The binder covers an acidic helix with an exposed phenylalanine, along with the edges of neighbouring loops, on the periplasmic mercury ion-binding protein of Pseudomonadota. All structures and effects on binding described here come from a model's predictions, and none has been measured.

The target sequence: MKNLILIMSMFISFGVTAAEKTVTLDVPGMFCPTCPITVKKSLINVDGVKDVKVSLKDKTAIVTYEDEAADVEDLTFATENSGYPSTVRK

The starting binder, a nanobody numbered sequentially along its chain: QVQLQESGGGLVQAGGSLRLTCALSERTDSLYTMGWFRQPPGKEREFVASLRVKNGKTHYTDSVKGRFTISRDNAENTLYLQMNSLKTEDTAVYYCAAARRGLGPRPEYYDYWGQGTQVTVSS

Structure prediction before any mutation:
């Protein structure tokens, strides 16, 4: 009664866990106190993005996203489209 | 070399709709990125929309988001731009573009271009 359903649940859980990635973007054009707001908004509006942490001091955006729904190039596209070209760190 | 040809442009009243078609000389799934640009009178060519072939992800310039839809039909080797709720500011020559590599909002990301189709939105 419990064993078949548990196996199927564990199988589904593995697929979901493998989907998230975190990347750091360098955003050297953030010179103003409000620049991080624009950068964050551009990234969070990308389907598949789960979290965005922007640092004006470090000129970085740390992005958590679903690998199946987005790719790094979608993220760099979004920041460039908002006026803030970015590159993937590492 | 990919050849692109736009069609479907014309004159339309503000609030109206128009669908642009881009015929490609090869299947759309052989490309990395496809997109639409426009050149308003007296202005530089500007980004409108893009589609990434790999994952179907779309990007839009802010002024058209929610009104324009980019799509493709790989079986017909075509790229589309559905334009709804048209405004006089949408008046421009519209260009279809494609790239085998690269994704971005600037024309330099695209390798192949059509000749353009005129869209005129009257008040």
């Amino acid at each position: 009664m419990k064993n078949l359903i548990l196996i199927m649940s564990m199988f589904i859980s593995f697929g979901v866990t493998a989907a998230e990635k975190t990347v750091t973007l360098d955003v050297p054009g953030m010179f103003c106190p409000t620049c991080p707001i624009t950068v964050k908004k551009s990234l969070i509006n990308v389907d598949g993005v789960k979290d965005v942490k922007v640092s004006l001091k470090d000129k970085t955006a740390i992005v958590t996203y679903e690998d199946e729904a987005a790719d790094v190039e979608d993220l760099t596209f979004a920041t460039e489209n908002s006026g803030y070209p970015s590159t993937v760190r590492k | 070399q990919v050849q692109l040809q736009e069609s479907g442009g014309g004159l339309v009243q503000a609030g109206g709709s128009l669908r642009l078609t881009c015929a490609l000389s090869e299947r759309t799934d052989s490309l990395y990125t496809m997109g639409w640009f426009r050149q308003p009178p007296g202005k530089e060519r500007e980004f409108v929309a893009s589609l990434r072939v790999k994952n179907g992800k779309t990007h839009y310039t802010d002024s058209v988001k929610g009104r324009f839809t980019i799509s493709r039909d790989n079986a017909e080797n075509t790229l589309y731009l559905q334009m709804n709720s048209l405004k006089t500011e949408d008046t421009a020559v519209y260009y279809c573009a494609a790239a085998r590599r690269g994704l971005g909002p600037r024309p330099e990301y695209y390798d192949y271009w059509g000749q353009g189709t005129q869209v005129t939105v009257s008040s």

Initially, the binder's CDR2 loop faces the target's D71, E73 and D74. Framework and CDR residues gather around the target's F77, and CDR3 reaches E80 and N81. Each mutant is compared with its parent, the best design up to that point.

The first mutant combines R to Y at position 52, in CDR2, with L to F at position 103, in CDR3: a probable impairment of binding. In the parent, R52 forms salt bridges with the target's D71, E73 and D74, while L103 rests against E73 and F77. The model cannot place the mutant reliably. Removing a positive charge from three carboxylates is a plausible cause, but the two mutations cannot be judged separately. The parent stays.

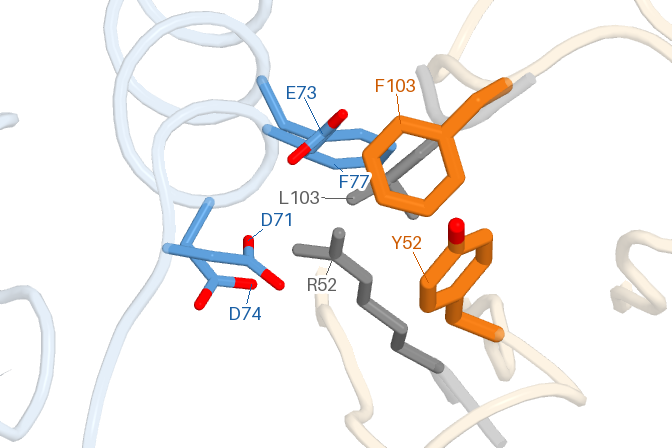
R to Y at position 52 and L to F at position 103, near target D71, E73, D74 and F77, with old side chains gray, new ones orange and target residues blue. Here and below, any dashes link polar atoms that lie close in one sampled model; the text follows the consensus of the predictions, so the two can differ.

Grafting L to Y at position 103 onto the parent greatly improves its predicted grip. Tyrosine keeps leucine's contacts with the target's E73 and F77, extends to D74 and hydrogen-bonds to it. A ring tipped with a hydroxyl seems well suited to a spot where an aromatic side chain adjoins an acid. Although the binder's R52 and H59 lose some packing against D71 and D74, respectively, this mutant becomes the parent.

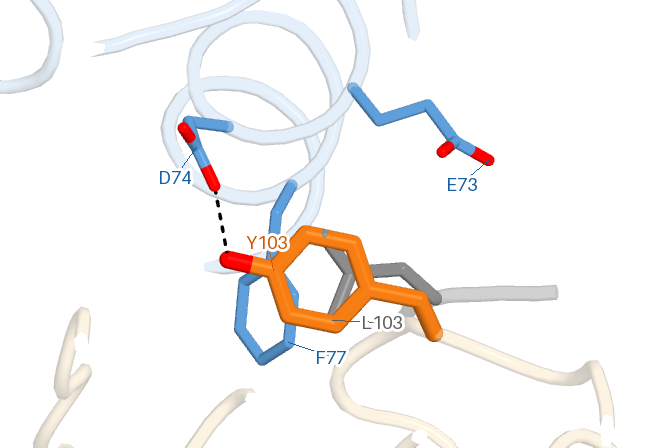
L to Y at position 103, with target E73, D74 and F77.

The sequence containing S to L at position 50, in CDR2, is predicted to bind far more loosely. The small serine sits against the target's F77, and with leucine no dependable complex emerges. A greasy side chain might seem a natural partner for phenylalanine, but there is probably too little room for this one. S50 is retained.

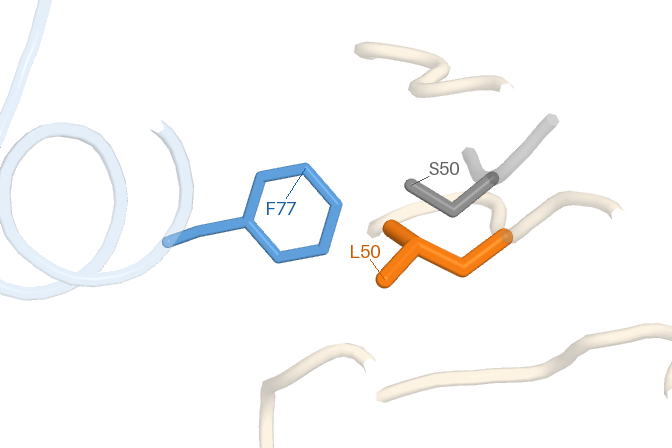
S to L at position 50, with target F77.

K to M at position 57, also in CDR2, is favorable for modelled binding. Lysine hydrogen-bonds to the target's backbone at D47 and A69 and touches A70 and D74. Methionine gives up those bonds and lies against V46, D47, A70 and D74. Its flexible, nonpolar chain may fit this loop edge without the cost of stripping water from a charge. M57 is carried forward.

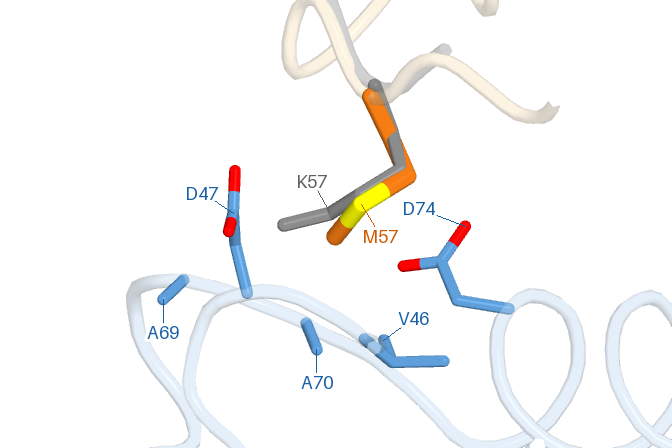
K to M at position 57, with target V46, D47, A69, A70 and D74.

Consider P to R at position 105, in CDR3. Relative to the parent, predicted affinity falls sharply. Proline nestles against the target's F77, E80 and N81, whereas the arginine mutant has no trustworthy placement. Any attraction to E80 is apparently outweighed, perhaps by crowding or by the loss of proline's restraint on the loop. The mutation is dropped.

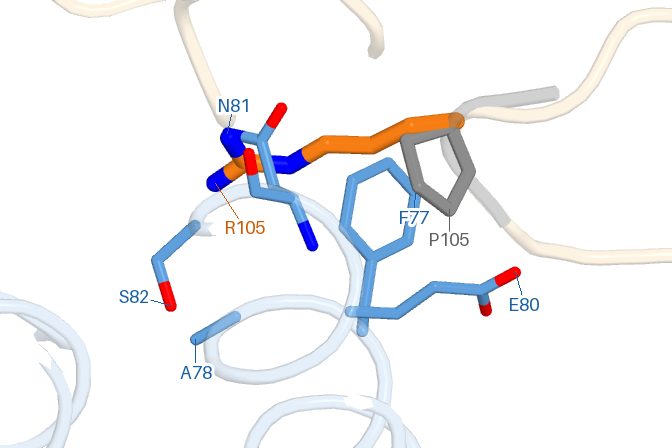
P to R at position 105, laid onto the earlier design's pose, with target F77, A78, E80, N81 and S82.

As for the mutant with P to T at position 105, it is expected to bind much worse. Proline's contacts with F77, E80 and N81 again give way to an uncertain complex. Threonine is close to proline in size, so bulk alone is an unlikely explanation, and the ring itself may matter. P105 stays.

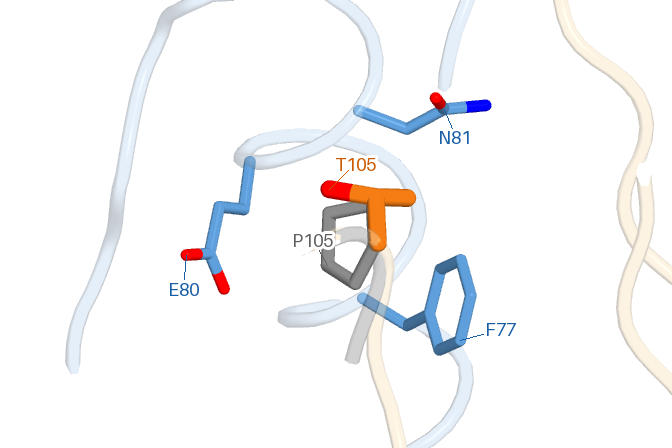
P to T at position 105, laid onto the earlier design's pose, with target F77, E80 and N81.

M to N at position 57 probably impairs binding. Asparagine hydrogen-bonds to the target's D74 and the backbone of A69. It still touches D74 but loses methionine's packing against V46, D47 and A70. Covering this surface appears to be worth more than adding hydrogen bonds, and the parent keeps M57.

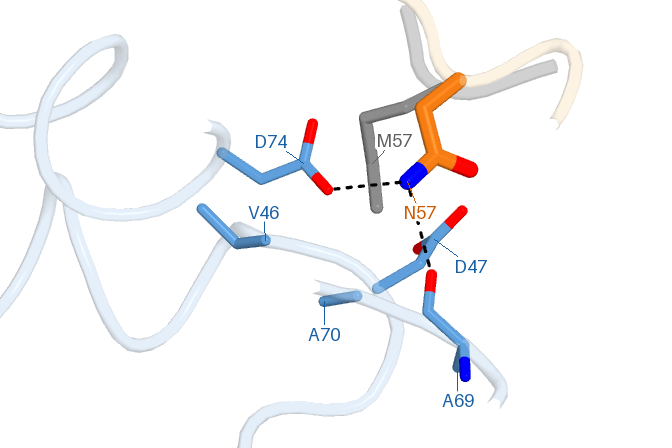
M to N at position 57, with target V46, D47, A69, A70 and D74.

Introducing Y to I at position 109, in CDR3, greatly loosens the predicted grip. Tyrosine both leans on the target's E80 and hydrogen-bonds to it. Isoleucine, shorter and without a hydroxyl, makes no lasting contact with the target. The binder's R106 now presses against E80, evidently without making up the loss, so Y109 is kept.

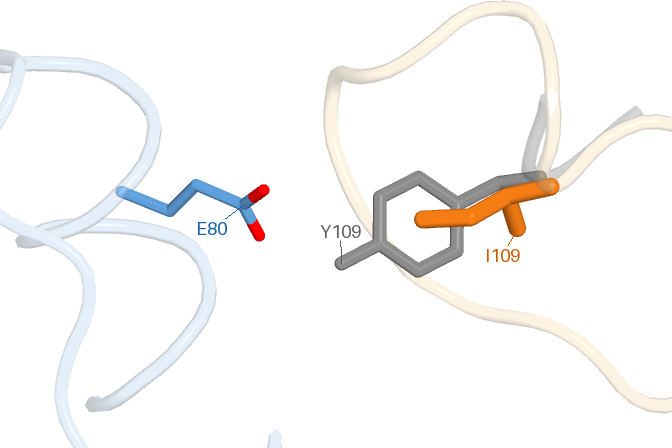
Y to I at position 109, with target E80.

The sequence with P to E at position 105 binds far more weakly in the model. Where proline meets F77, E80 and N81, glutamate yields no reliable arrangement. Besides removing the ring, it would bring a negative charge close to the target's E80, which may add repulsion. The parent is unchanged.

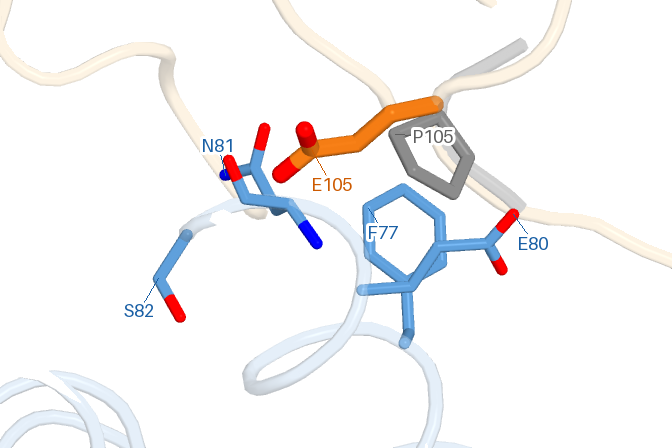
P to E at position 105, laid onto the earlier design's pose, with target F77, E80, N81 and S82.

Y to G at position 103 is strongly unfavorable for computed binding. Tyrosine's packing across E73, D74 and F77 and its hydrogen bond to D74 shrink to a faint brush with F77. The binder's H59 also loses a contact with the target's A78. Glycine probably leaves a gap and a floppier loop, and Y103 remains.

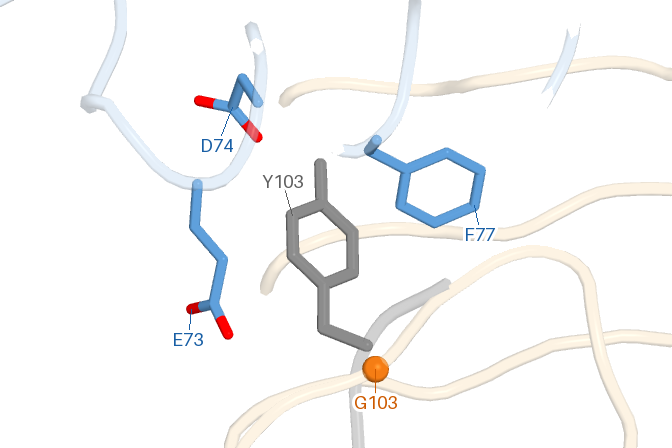
Y to G at position 103, with target E73, D74 and F77.

Consider Y to D at position 32, in CDR1, together with S to A at position 50. Predicted affinity rises. Y32 hydrogen-bonds to the target's E73, while D32 has no persistent target contact. Alanine touches F77 as serine does, and the binder's H59 loses its contact with A78. A small nonpolar side chain may suit the phenyl ring better than a hydroxyl, but the contacts do not explain the gain, and neither mutation can take the credit alone. Both enter the parent.

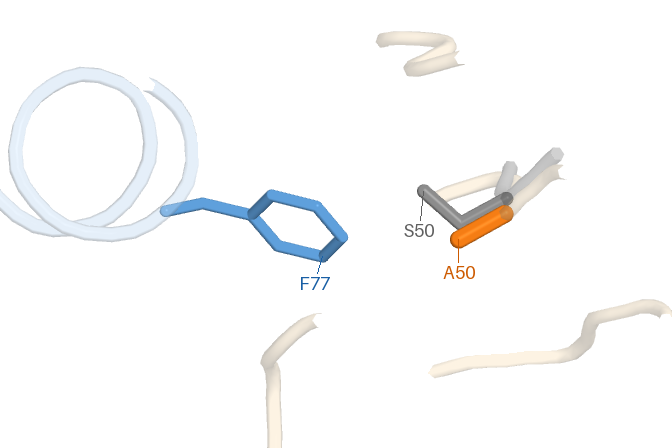
S to A at position 50, with target F77.

With P to A at position 105, the mutant is expected to bind much worse. Alanine preserves the contacts with F77 and N81 but trades proline's packing against E80 for a backbone hydrogen bond, while the binder's R106 settles against E80. So large a penalty with so similar a footprint suggests that proline's shape or rigidity counts. The parent keeps it.

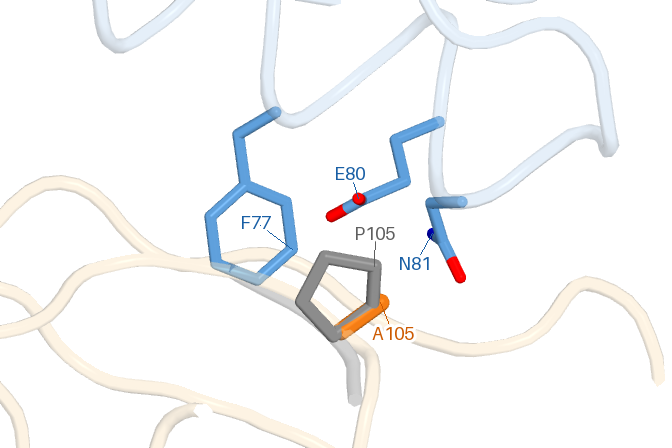
P to A at position 105, with target F77, E80 and N81.

Y to R at position 109 is a probable major impairment. A salt bridge to the target's E80 replaces tyrosine's hydrogen bond and packing, and the binder's H59 and R106 gain contacts with D74 and E80, respectively. Pairing charges looks attractive, but a flexible arginine may be a poor substitute for a flat ring lying against the glutamate. Y109 stays.

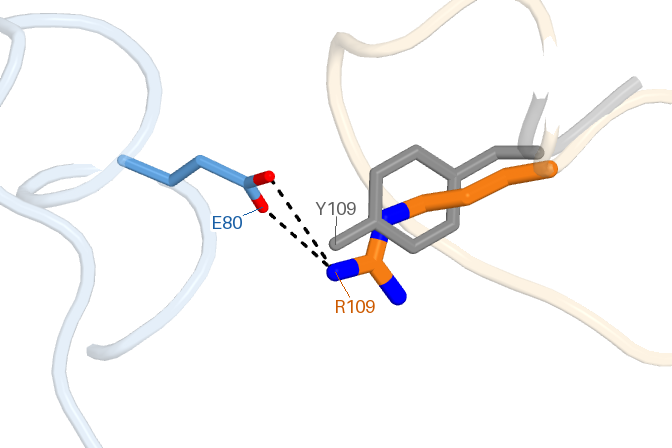
Y to R at position 109, with target E80.

Grafting on Y to F at position 103 and Y to N at position 109 greatly weakens the modelled grip. F103 still covers E73, D74 and F77 but cannot hydrogen-bond to D74, and N109 loses hold of E80. New packing by the binder's R52, H59 and R106 does not compensate. Since other replacements at position 109 are very costly by themselves, this mutant cannot tell us what the hydroxyl of Y103 is worth. Both tyrosines are retained.

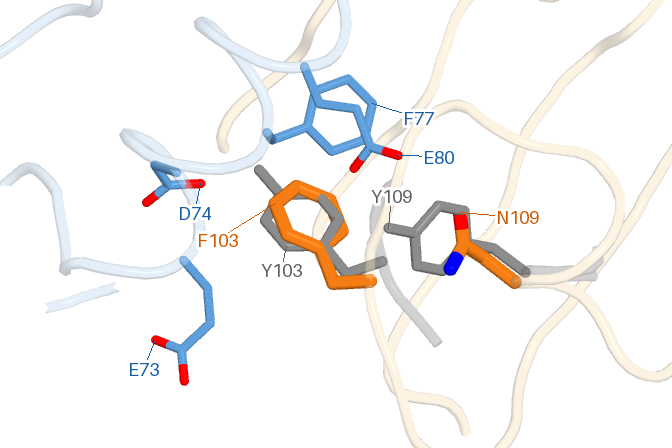
Y to F at position 103 and Y to N at position 109, with target E73, D74, E80 and F77.

The sequence containing M to K at position 57 and Y to L at position 103 is predicted to bind far more loosely. Both mutations restore starting residues. Lysine touches the same target residues as methionine and regains its hydrogen bonds to the backbone of D47 and A69, while leucine keeps E73 and F77 but loses D74. The result agrees with the earlier single mutants, though it does not divide the loss between positions. The parent stands.

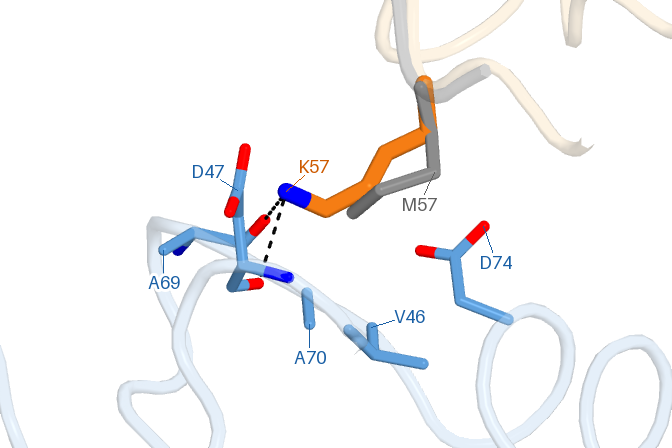
M to K at position 57, with target V46, D47, A69, A70 and D74.

P to R at position 105, now in the parent carrying D32 and A50, is strongly unfavorable in the prediction. Proline's fit against F77, E80 and N81 is again replaced by a complex the model cannot settle on. The changes elsewhere do not appear to make arginine tolerable, and P105 remains.

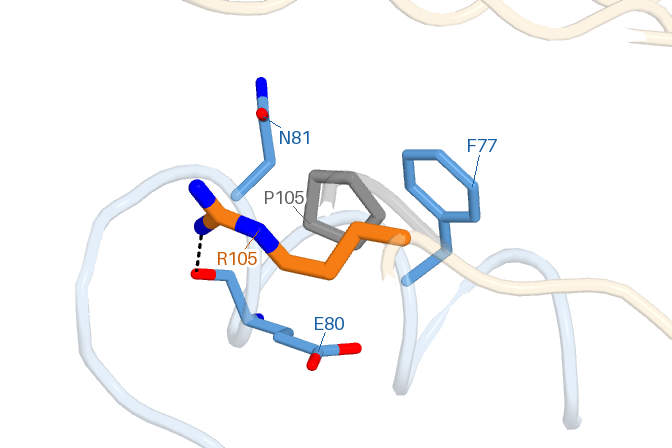
P to R at position 105, with target F77, E80 and N81.

The best design overall carries Y to D at position 32, S to A at position 50, K to M at position 57 and L to Y at position 103. Its interface is modelled with confidence, and it is predicted to bind far better than the starting nanobody.

Its sequence: QVQLQESGGGLVQAGGSLRLTCALSERTDSLDTMGWFRQPPGKEREFVAALRVKNGMTHYTDSVKGRFTISRDNAENTLYLQMNSLKTEDTAVYYCAAARRGYGPRPEYYDYWGQGTQVTVSS

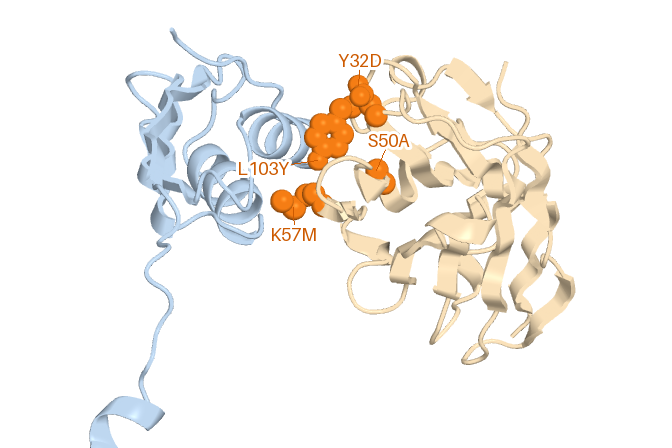
The final complex, with the target pale blue, the binder pale orange and side chains that differ from the start as orange spheres.

For this target, the predictions favor a close fit around F77, with tyrosines reaching the acids on either side. In the binder, that means Y103 spanning the target's E73, D74 and F77, Y109 against E80, proline at position 105, a small residue at position 50 and methionine at position 57 along the loop edge. The binder's R52 and K54 supply salt bridges, N55 and the backbone of Y60 supply hydrogen bonds, and F47 and H59 flank F77, although none of these is tested alone. The hydrogen bond from position 32 appears dispensable, at least alongside A50.

The predictions argue against bulk at position 50, a shorter side chain at position 103, and replacing P105 or Y109. Acidic as this surface is, they also discourage trading a well-packed side chain for an extra salt bridge or hydrogen bond.